Designing a minibinder for the thioesterase YigI

The target is the bacterial medium/long-chain acyl-CoA thioesterase YigI.

Target sequence: MGDFDIREQIQASLDASPFAVFCGFRAEEADKAAGRLVLRMPMRPDMERLADSGQMHGGPIACLIDTAGCYAATLVLGHGVPTINFRTDYLRPVIDSGLTAVAVVRRAGRTVTVADVDVFDDRERLVATGRATFGSRAG

Starting binder sequence: NITIEELKKNESFKESLEGMFKSIANQPGRERPFLRLVEGWGKLAAKYGVDSPEDQAEYRAWARELLDAQ

Modelled complex:
């Protein structure tokens, strides 16, 4: 028995980030060979767009996309990487729901790594999508 | 469950931890992120049986060596 669960290793890395802890990020699935990470974010009161609306602000959604992409890249590369940029398309309002992000690395090049992220609510509806570009070197 | 000796020989654990340390090695304030990474990975090691105070202390010293080698 030599190998620790890669999902738990990703979770240990998330738990070292105060911001990831603040967002409640949980690694649900991690597949290094597929370059795929599934990340969960709960709905929290401080994430509401308007008081008592149950609607999640776009900020946490963008953070989920950036983080899921970044940790998918980390999964593939074996080290953490800086974000160069990412795009978020908000497709549906998120009401009374946590979110599940599915990140897939499209290319891990020597200089840049690209990941796509799809975000689903608890009814499995696509609520947001994004593409993120990371520097491939540690940083 | 594994022993501290088996942990230190585990390539997956070592390489992953080194990869995270590589990400912070060039930062002027690396001590705080180092300690947080060591804490989280120490809890993972404890889940797999490396949980006595003595083994945790040895793990932490070893993790410091890995960081310093980056």
């Amino acid at each position: 028995m030599g190998d620790f669960d890669i999902r738990e290793q990703i979770q240990a890395s998330l738990d070292a980030s105060p911001f990831a802890v603040f967002c409640g990020f949980r690694a649900e699935e991690a597949d290094k060979a597929a370059g795929r990470l599934v990340l969960r974010m709960p709905m929290r009161p401080d994430m509401e767009r308007l008081a008592d609306s149950g609607q999640m602000h776009g900020g946490p959604i963008a953070c989920l996309i950036d983080t899921a992409g970044c940790y998918a890249a980390t999964l593939v590369l074996g080290h953490g990487v800086p974000t160069i940029n990412f795009r978020t398309d908000y497709l549906r309002p998120v009401i009374d729901s946590g979110l599940t992000a599915v990140a897939v690395v499209r290319r891990a090049g020597r200089t840049v790594t690209v990941a796509d992220v799809d975000v689903f609510d608890d009814r499995e509806r696509l609520v947001a999508t994004g593409r993120a570009t990371f520097g491939s070197r540690a940083g | 469950n594994i022993t501290i000796e088996e942990l230190k020989k585990n390539e997956s654990f070592k390489e992953s931890l080194e990869g995270m340390f590589k990400s912070i090695a060039n930062q002027p304030g690396r001590e705080r992120p180092f300690l947080r990474l060591v804490e989280g990975w120490g809890k993972l090691a404890a889940k797999y049986g490396v949980d006595s105070p003595e083994d945790q202390a040895e793990y932490r010293a070893w993790a410091r060596e890995l960081l310093d080698a980056q």

All structures and effects on binding described here are computed rather than measured, so they may be mistaken.

Candidate 1. Could S16Y+R36W+L44Q cost the binder some of its grip? In the starting binder, S16 in helix 2 hydrogen-bonds to target Q9. In helix 3, R36 rests against target A16 and P18, and L44 against target F4, E8 and Q9.

Result: Yes, the predicted grip loosens, and the starting design remains the parent sequence. No reliable bound arrangement emerges. Losing the serine's hydrogen bond or the leucine's nonpolar surface could be responsible, but these swaps are not separated here.

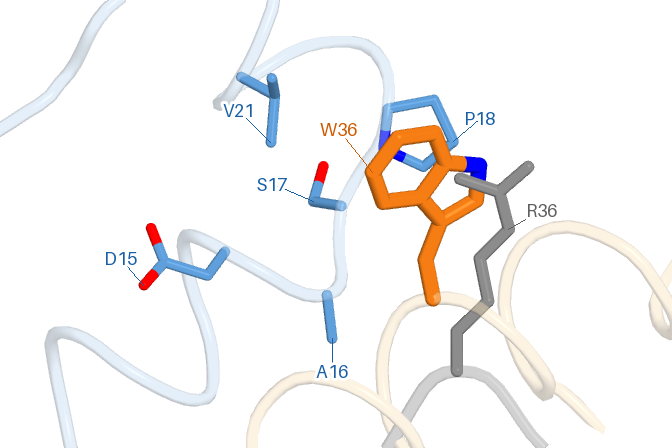
The R36W swap near target D15, A16 and P18, with the old side chain in gray, the new one in orange and target residues in blue. The close-ups each come from a single predicted structure, whose polar contacts are dashed; some don't hold up in repeat predictions, and the text doesn't count them.

Candidate 2. Does G40S reduce the binder's affinity for the target? Binder G40, in helix 3, only grazes target A12.

Result: No, it raises predicted affinity greatly, and G40S enters the parent sequence. The serine hydrogen-bonds to the backbone of target A12 and fits against A12, D15 and A16. A small polar side chain probably fills a gap left by glycine, and may also steady the binder's helix.

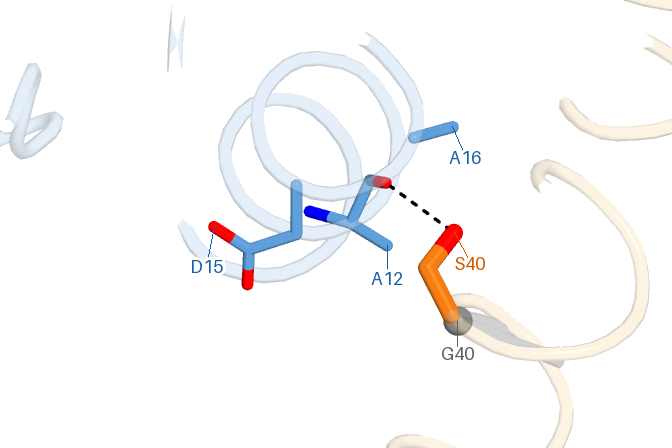
The G40S swap with target A12, D15 and A16.

Candidate 3. If W41F were made, would binding suffer? Binder W41, in helix 3, lies against target Q9 and A12.

Result: No, binding is predicted to improve, and W41F is carried forward. F41 keeps the contact with target A12 but gives up Q9, which binder S16 now packs against. The smaller ring may let the helices settle together more comfortably while still offering a nonpolar face.

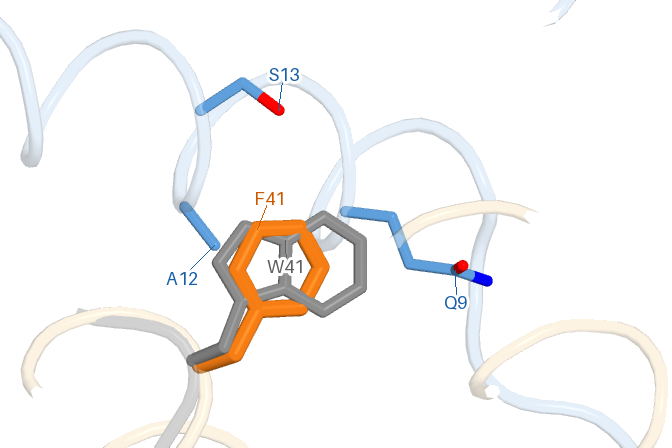
The W41F swap with target Q9, A12 and S13.

Candidate 4. Could A45M weaken the binder's hold? Binder A45, in helix 3, has no lasting contact with the target.

Result: Yes, the modelled hold weakens, and the swap is dropped. M45 reaches target F4, and binder F41 regains target Q9. However, binder N10 loses its packing with target F4, binder S16 loses its packing with Q9, and binder M20 shifts from target S13 to H79. The longer side chain seems to gain its contact by disturbing the fit elsewhere.

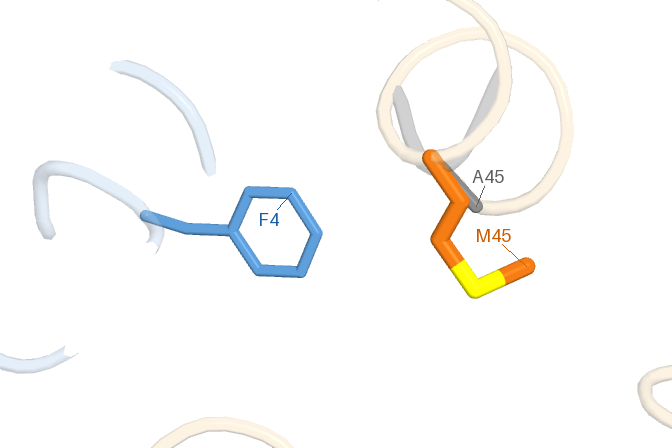
The A45M swap beside target F4.

Candidate 5. Does N10F lower affinity? Binder N10, in the loop between helices 1 and 2, touches target M1 and F4.

Result: No, computed affinity rises, and N10F joins the parent sequence. The ring lies along target M1, G2, D3 and F4. The backbones of binder E11, S12 and F13 gain hydrogen bonds to target D3, although binder E6 loses touch with M1. The broad nonpolar ring probably helps position the target's N-terminal loop against the start of helix 2.

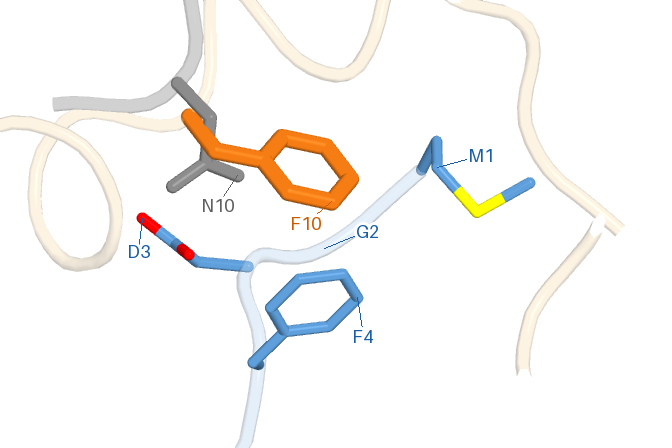
The N10F swap with target M1, G2, D3 and F4.

Candidate 6. Would binding suffer with Y48H? Binder Y48, in helix 3, packs against target F4 and E8 and hydrogen-bonds to E8.

Result: Yes, predicted binding suffers, so the parent sequence is unchanged. Histidine preserves the hydrogen bond and the contact with target F4, but loses the packing against E8. In this setting, the smaller ring probably covers the target less well.

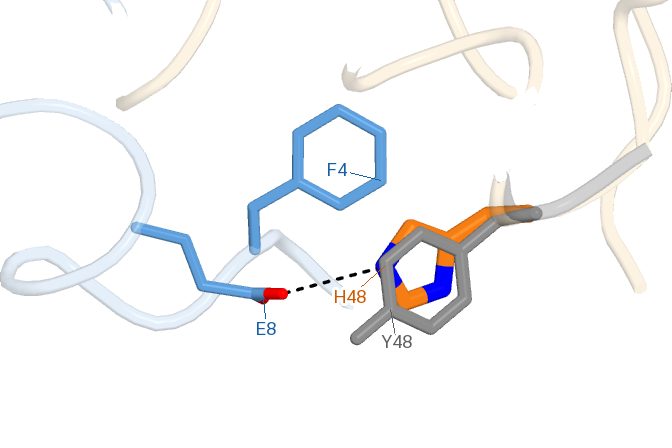
The Y48H swap with target F4 and E8.

Candidate 7. Could S12K loosen the binder's grip? Binder S12, early in helix 2, touches target D3, hydrogen-bonds to it through the backbone, and also hydrogen-bonds to target Q9.

Result: Yes, the predicted grip loosens sharply, and the swap is rejected. The binder cannot be placed on the target with confidence. A positive charge might seem a natural partner for target D3, but lysine may be too long and flexible for a site built on short polar contacts.

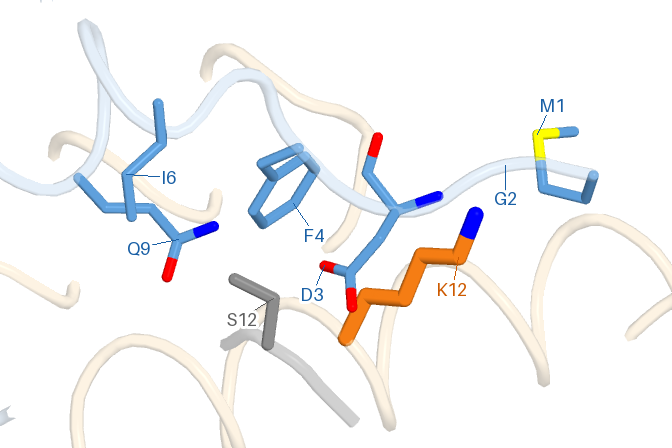
The S12K swap laid onto the parent's pose, near target D3, F4, I6 and Q9.

Candidate 8. Does F10W reduce affinity for the target? Binder F10 runs along target M1, G2, D3 and F4 from its place in the loop.

Result: Yes, expected affinity falls steeply, and F10 stays. There is no trustworthy model of this complex. Since phenylalanine improves on asparagine and tryptophan does much worse, the site likely welcomes a ring but has limited room for it.

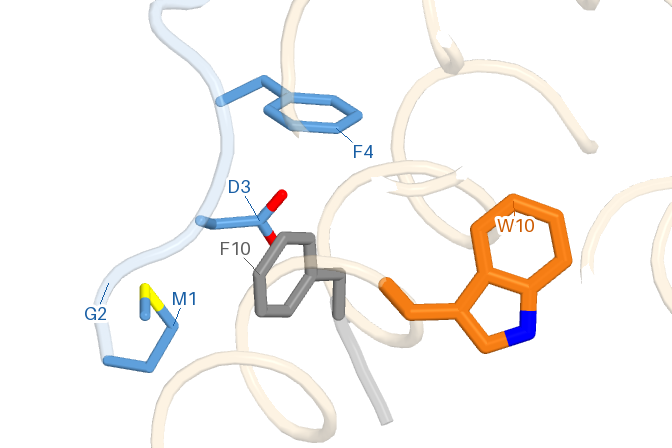
The F10W swap overlaid on the parent's pose, with target M1, G2, D3 and F4.

Candidate 9. If K22R+R36V+L44I were made, would binding suffer? Binder K22 in helix 2 touches target A138. In helix 3, R36 just brushes target A16, while L44 sits against target F4, E8 and Q9.

Result: Yes, binding is predicted to suffer badly, and none of the swaps is kept. The bound position is too uncertain to read contacts from. Valine and isoleucine branch close to the backbone and might unsettle helix 3 or its fit, but no single swap can be blamed.

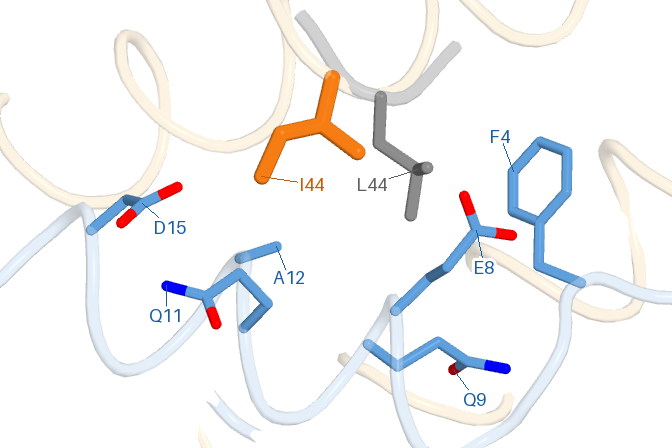
The L44I swap laid onto the parent's pose, with target F4, E8, Q9 and A12.

Candidate 10. Could L7F cost the binder some grip? Binder L7, in helix 1, nestles against target F4.

Result: Yes, the computed grip is far weaker, so L7 remains. No convincing bound structure is found. Binder F10, F13, L44 and Y48 also gather around target F4, so another ring may overcrowd the cluster.

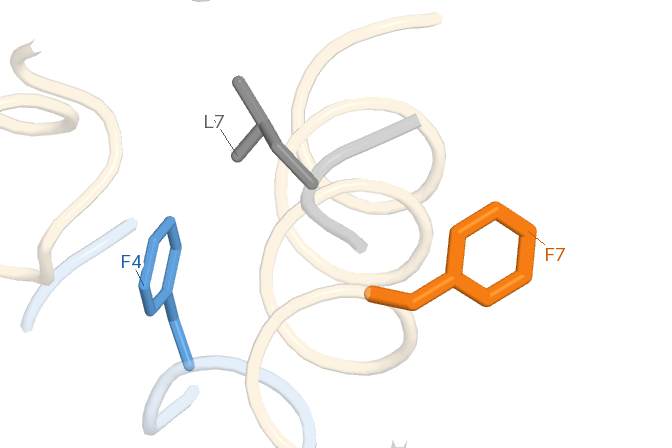
The L7F swap overlaid on the parent's pose, beside target F4.

Candidate 11. Does E6Y lower the binder's affinity? Binder E6, in helix 1, makes only a glancing contact with target M1.

Result: Yes, it lowers predicted affinity greatly, and the swap is discarded. The binder has no dependable placement on the target, and the faint original contact does not explain so large a loss.

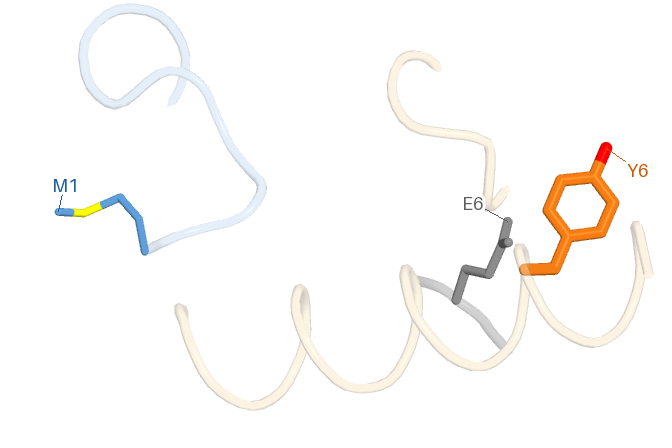
The E6Y swap near target M1.

Candidate 12. Would binding suffer if M20S were made? Binder M20, in helix 2, leans on target S13.

Result: No, predicted binding holds about steady, and the parent sequence keeps M20. Serine scarcely reaches target S13, and binder S23 loses its packing with target G80. Meanwhile binder F41 picks up target S13 and binder K22 picks up target H79, so the gains may offset the losses.

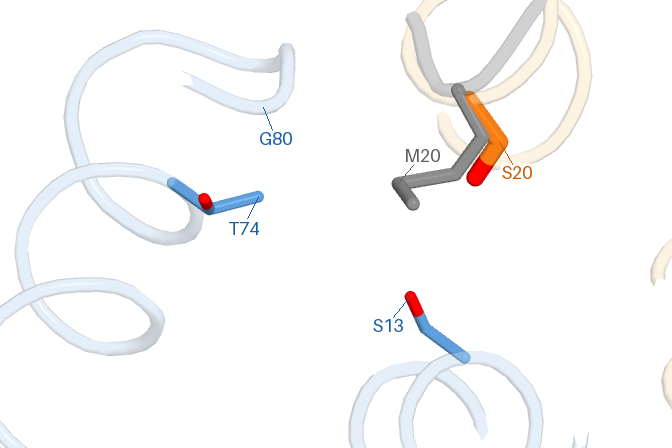
The M20S swap with target S13, T74 and G80.

Candidate 13. Could S12N+Y48H+L67F weaken the binder's grip? Binder S12 in helix 2 hydrogen-bonds to target D3 and Q9, and Y48 in helix 3 contacts target F4 and E8. Binder L67, in helix 4, has no consistent contact with the target.

Result: No, the modelled grip tightens, and all three swaps pass into the parent sequence. N12 packs against target D3 and F4 and hydrogen-bonds to the F4 backbone, in place of the serine's bonds. H48 touches target F4 and hydrogen-bonds to E8, while F67 still makes no regular contact. Binder E6 regains target M1, but the backbone bonds from binder E11 and F13 to target D3 disappear, as does that from F13 to Q9.

Because Y48H alone is unfavorable, the gain probably comes from S12N, L67F or the combination. The new backbone bond makes S12N a plausible contributor, but it is not tested alone.

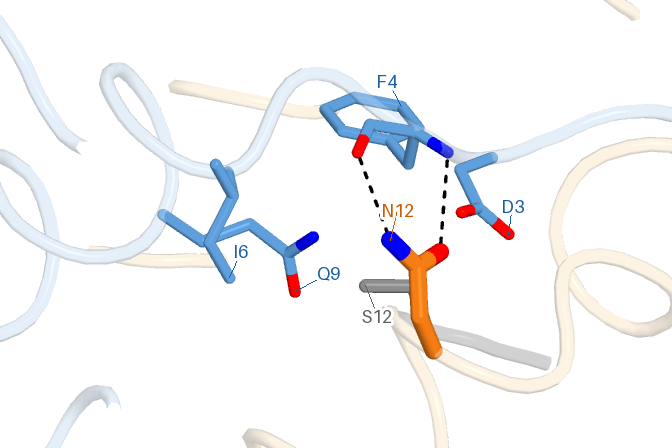
The S12N swap with target D3, F4, I6 and Q9.

Candidate 14. Does F13L reduce affinity? Binder F13, in helix 2, presses against target F4 and Q9.

Result: No, computed affinity is about the same, and F13 is retained. Leucine touches the same target residues, although binder M20 loses contact with target S13. Nonpolar bulk appears to matter more here than an aromatic ring.

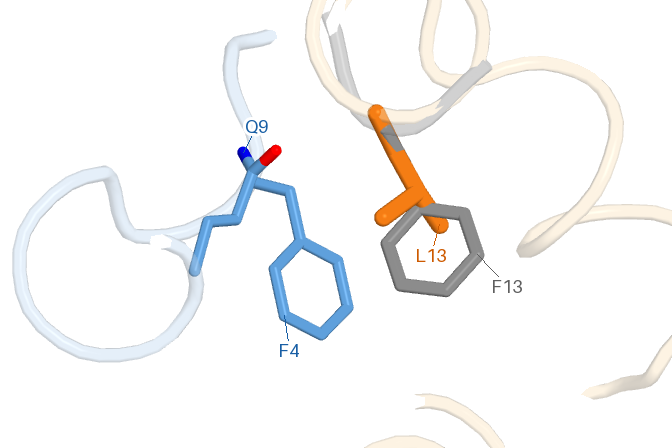
The F13L swap with target F4 and Q9.

Candidate 15. If R36W were made alone, would binding suffer? Binder R36, in helix 3, now rests against target A16.

Result: No, binding is expected to stay much as it is, and the parent sequence keeps R36. Tryptophan covers target A16 and also P18 with no clear benefit, suggesting a tolerant edge of the interface. This points toward S16Y or L44Q as the trouble in candidate 1, although the parent sequence differs.

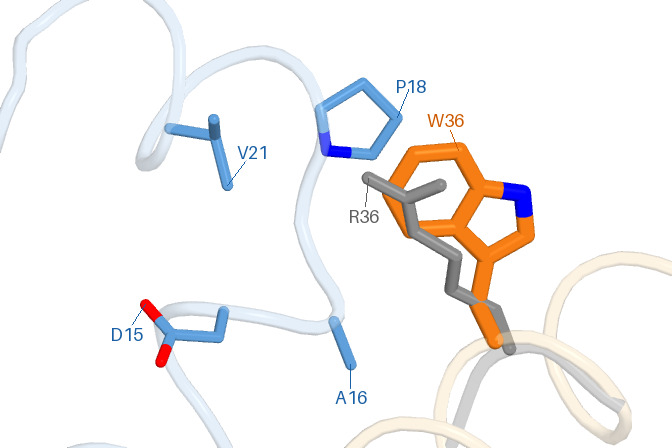
The R36W swap with target D15, A16, P18 and V21.

Candidate 16. Could F41N cost the binder some of its hold? Binder F41, in helix 3, currently touches target Q9 and A12.

Result: Yes, the predicted hold loosens, and F41 stays. Asparagine only skims target A12. Binder F10 loses target M1, and binder N12 loses its packing and hydrogen bond with target F4, while the backbones of binder E11, N12 and F13 bond to target D3. A small polar residue probably leaves too little packing against the target helix, and the new bonds do not appear to compensate.

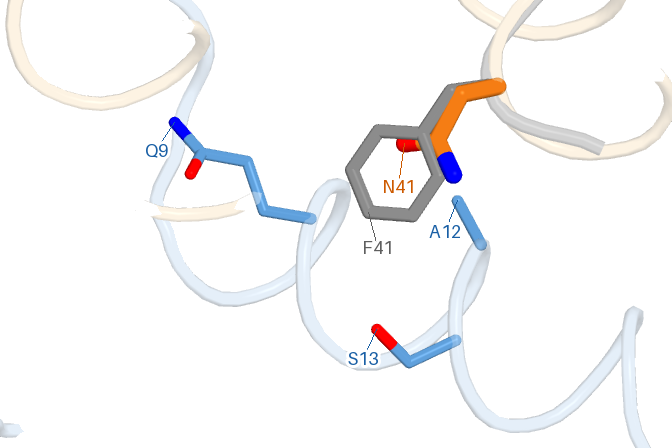
The F41N swap with target Q9, A12 and S13.

The best design overall is candidate 13, which carries N10F+S12N+G40S+W41F+Y48H+L67F. It is predicted to bind far better than the starting design, and its interface is modelled with confidence.

Final binder sequence: NITIEELKKFENFKESLEGMFKSIANQPGRERPFLRLVESFGKLAAKHGVDSPEDQAEYRAWARELFDAQ

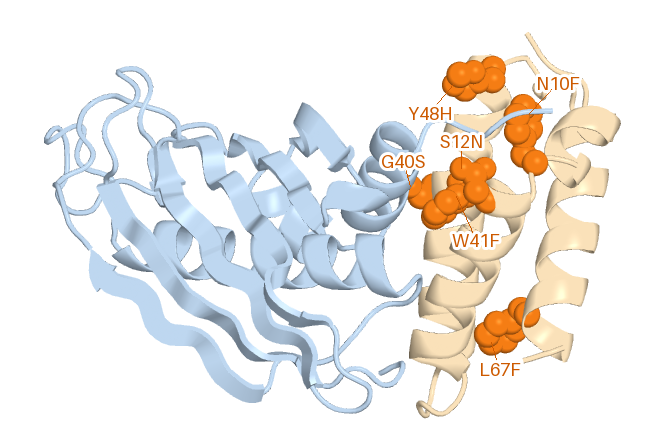
The whole final complex, with the target in pale blue, the binder in pale orange and side chains that differ from the start as orange spheres.

The predictions favor a binder that wraps the target's N-terminal loop, especially F4, in well-fitted nonpolar side chains. On the binder this means leucine at 7 and 44, phenylalanine at 10, and phenylalanine or leucine at 13. Position 12 suits a short polar residue able to hydrogen-bond. Asparagine there and histidine at 48 are supported only together with F67, and as a lone choice at 48, tyrosine is preferred.

Along the target helix from E8 to A16, the predictions favor serine at binder position 40, bonded to the backbone of target A12, and phenylalanine at 41 over either tryptophan or asparagine. The final model also has a salt bridge from binder K47 to target E8, and hydrogen bonds from binder S16 to target Q9 and from binder S23 to the backbone of target G80, though none is tested by a single swap. Binder positions 20 and 36 tolerate serine and tryptophan respectively.

The swaps to avoid, by these predictions, mostly add bulk around the target's N-terminal loop: E6Y, L7F, F10W, S12K and A45M. The combinations that replace binder L44 also fare poorly. This target appears to reward side chains sized to their sites more than it rewards extra contacts.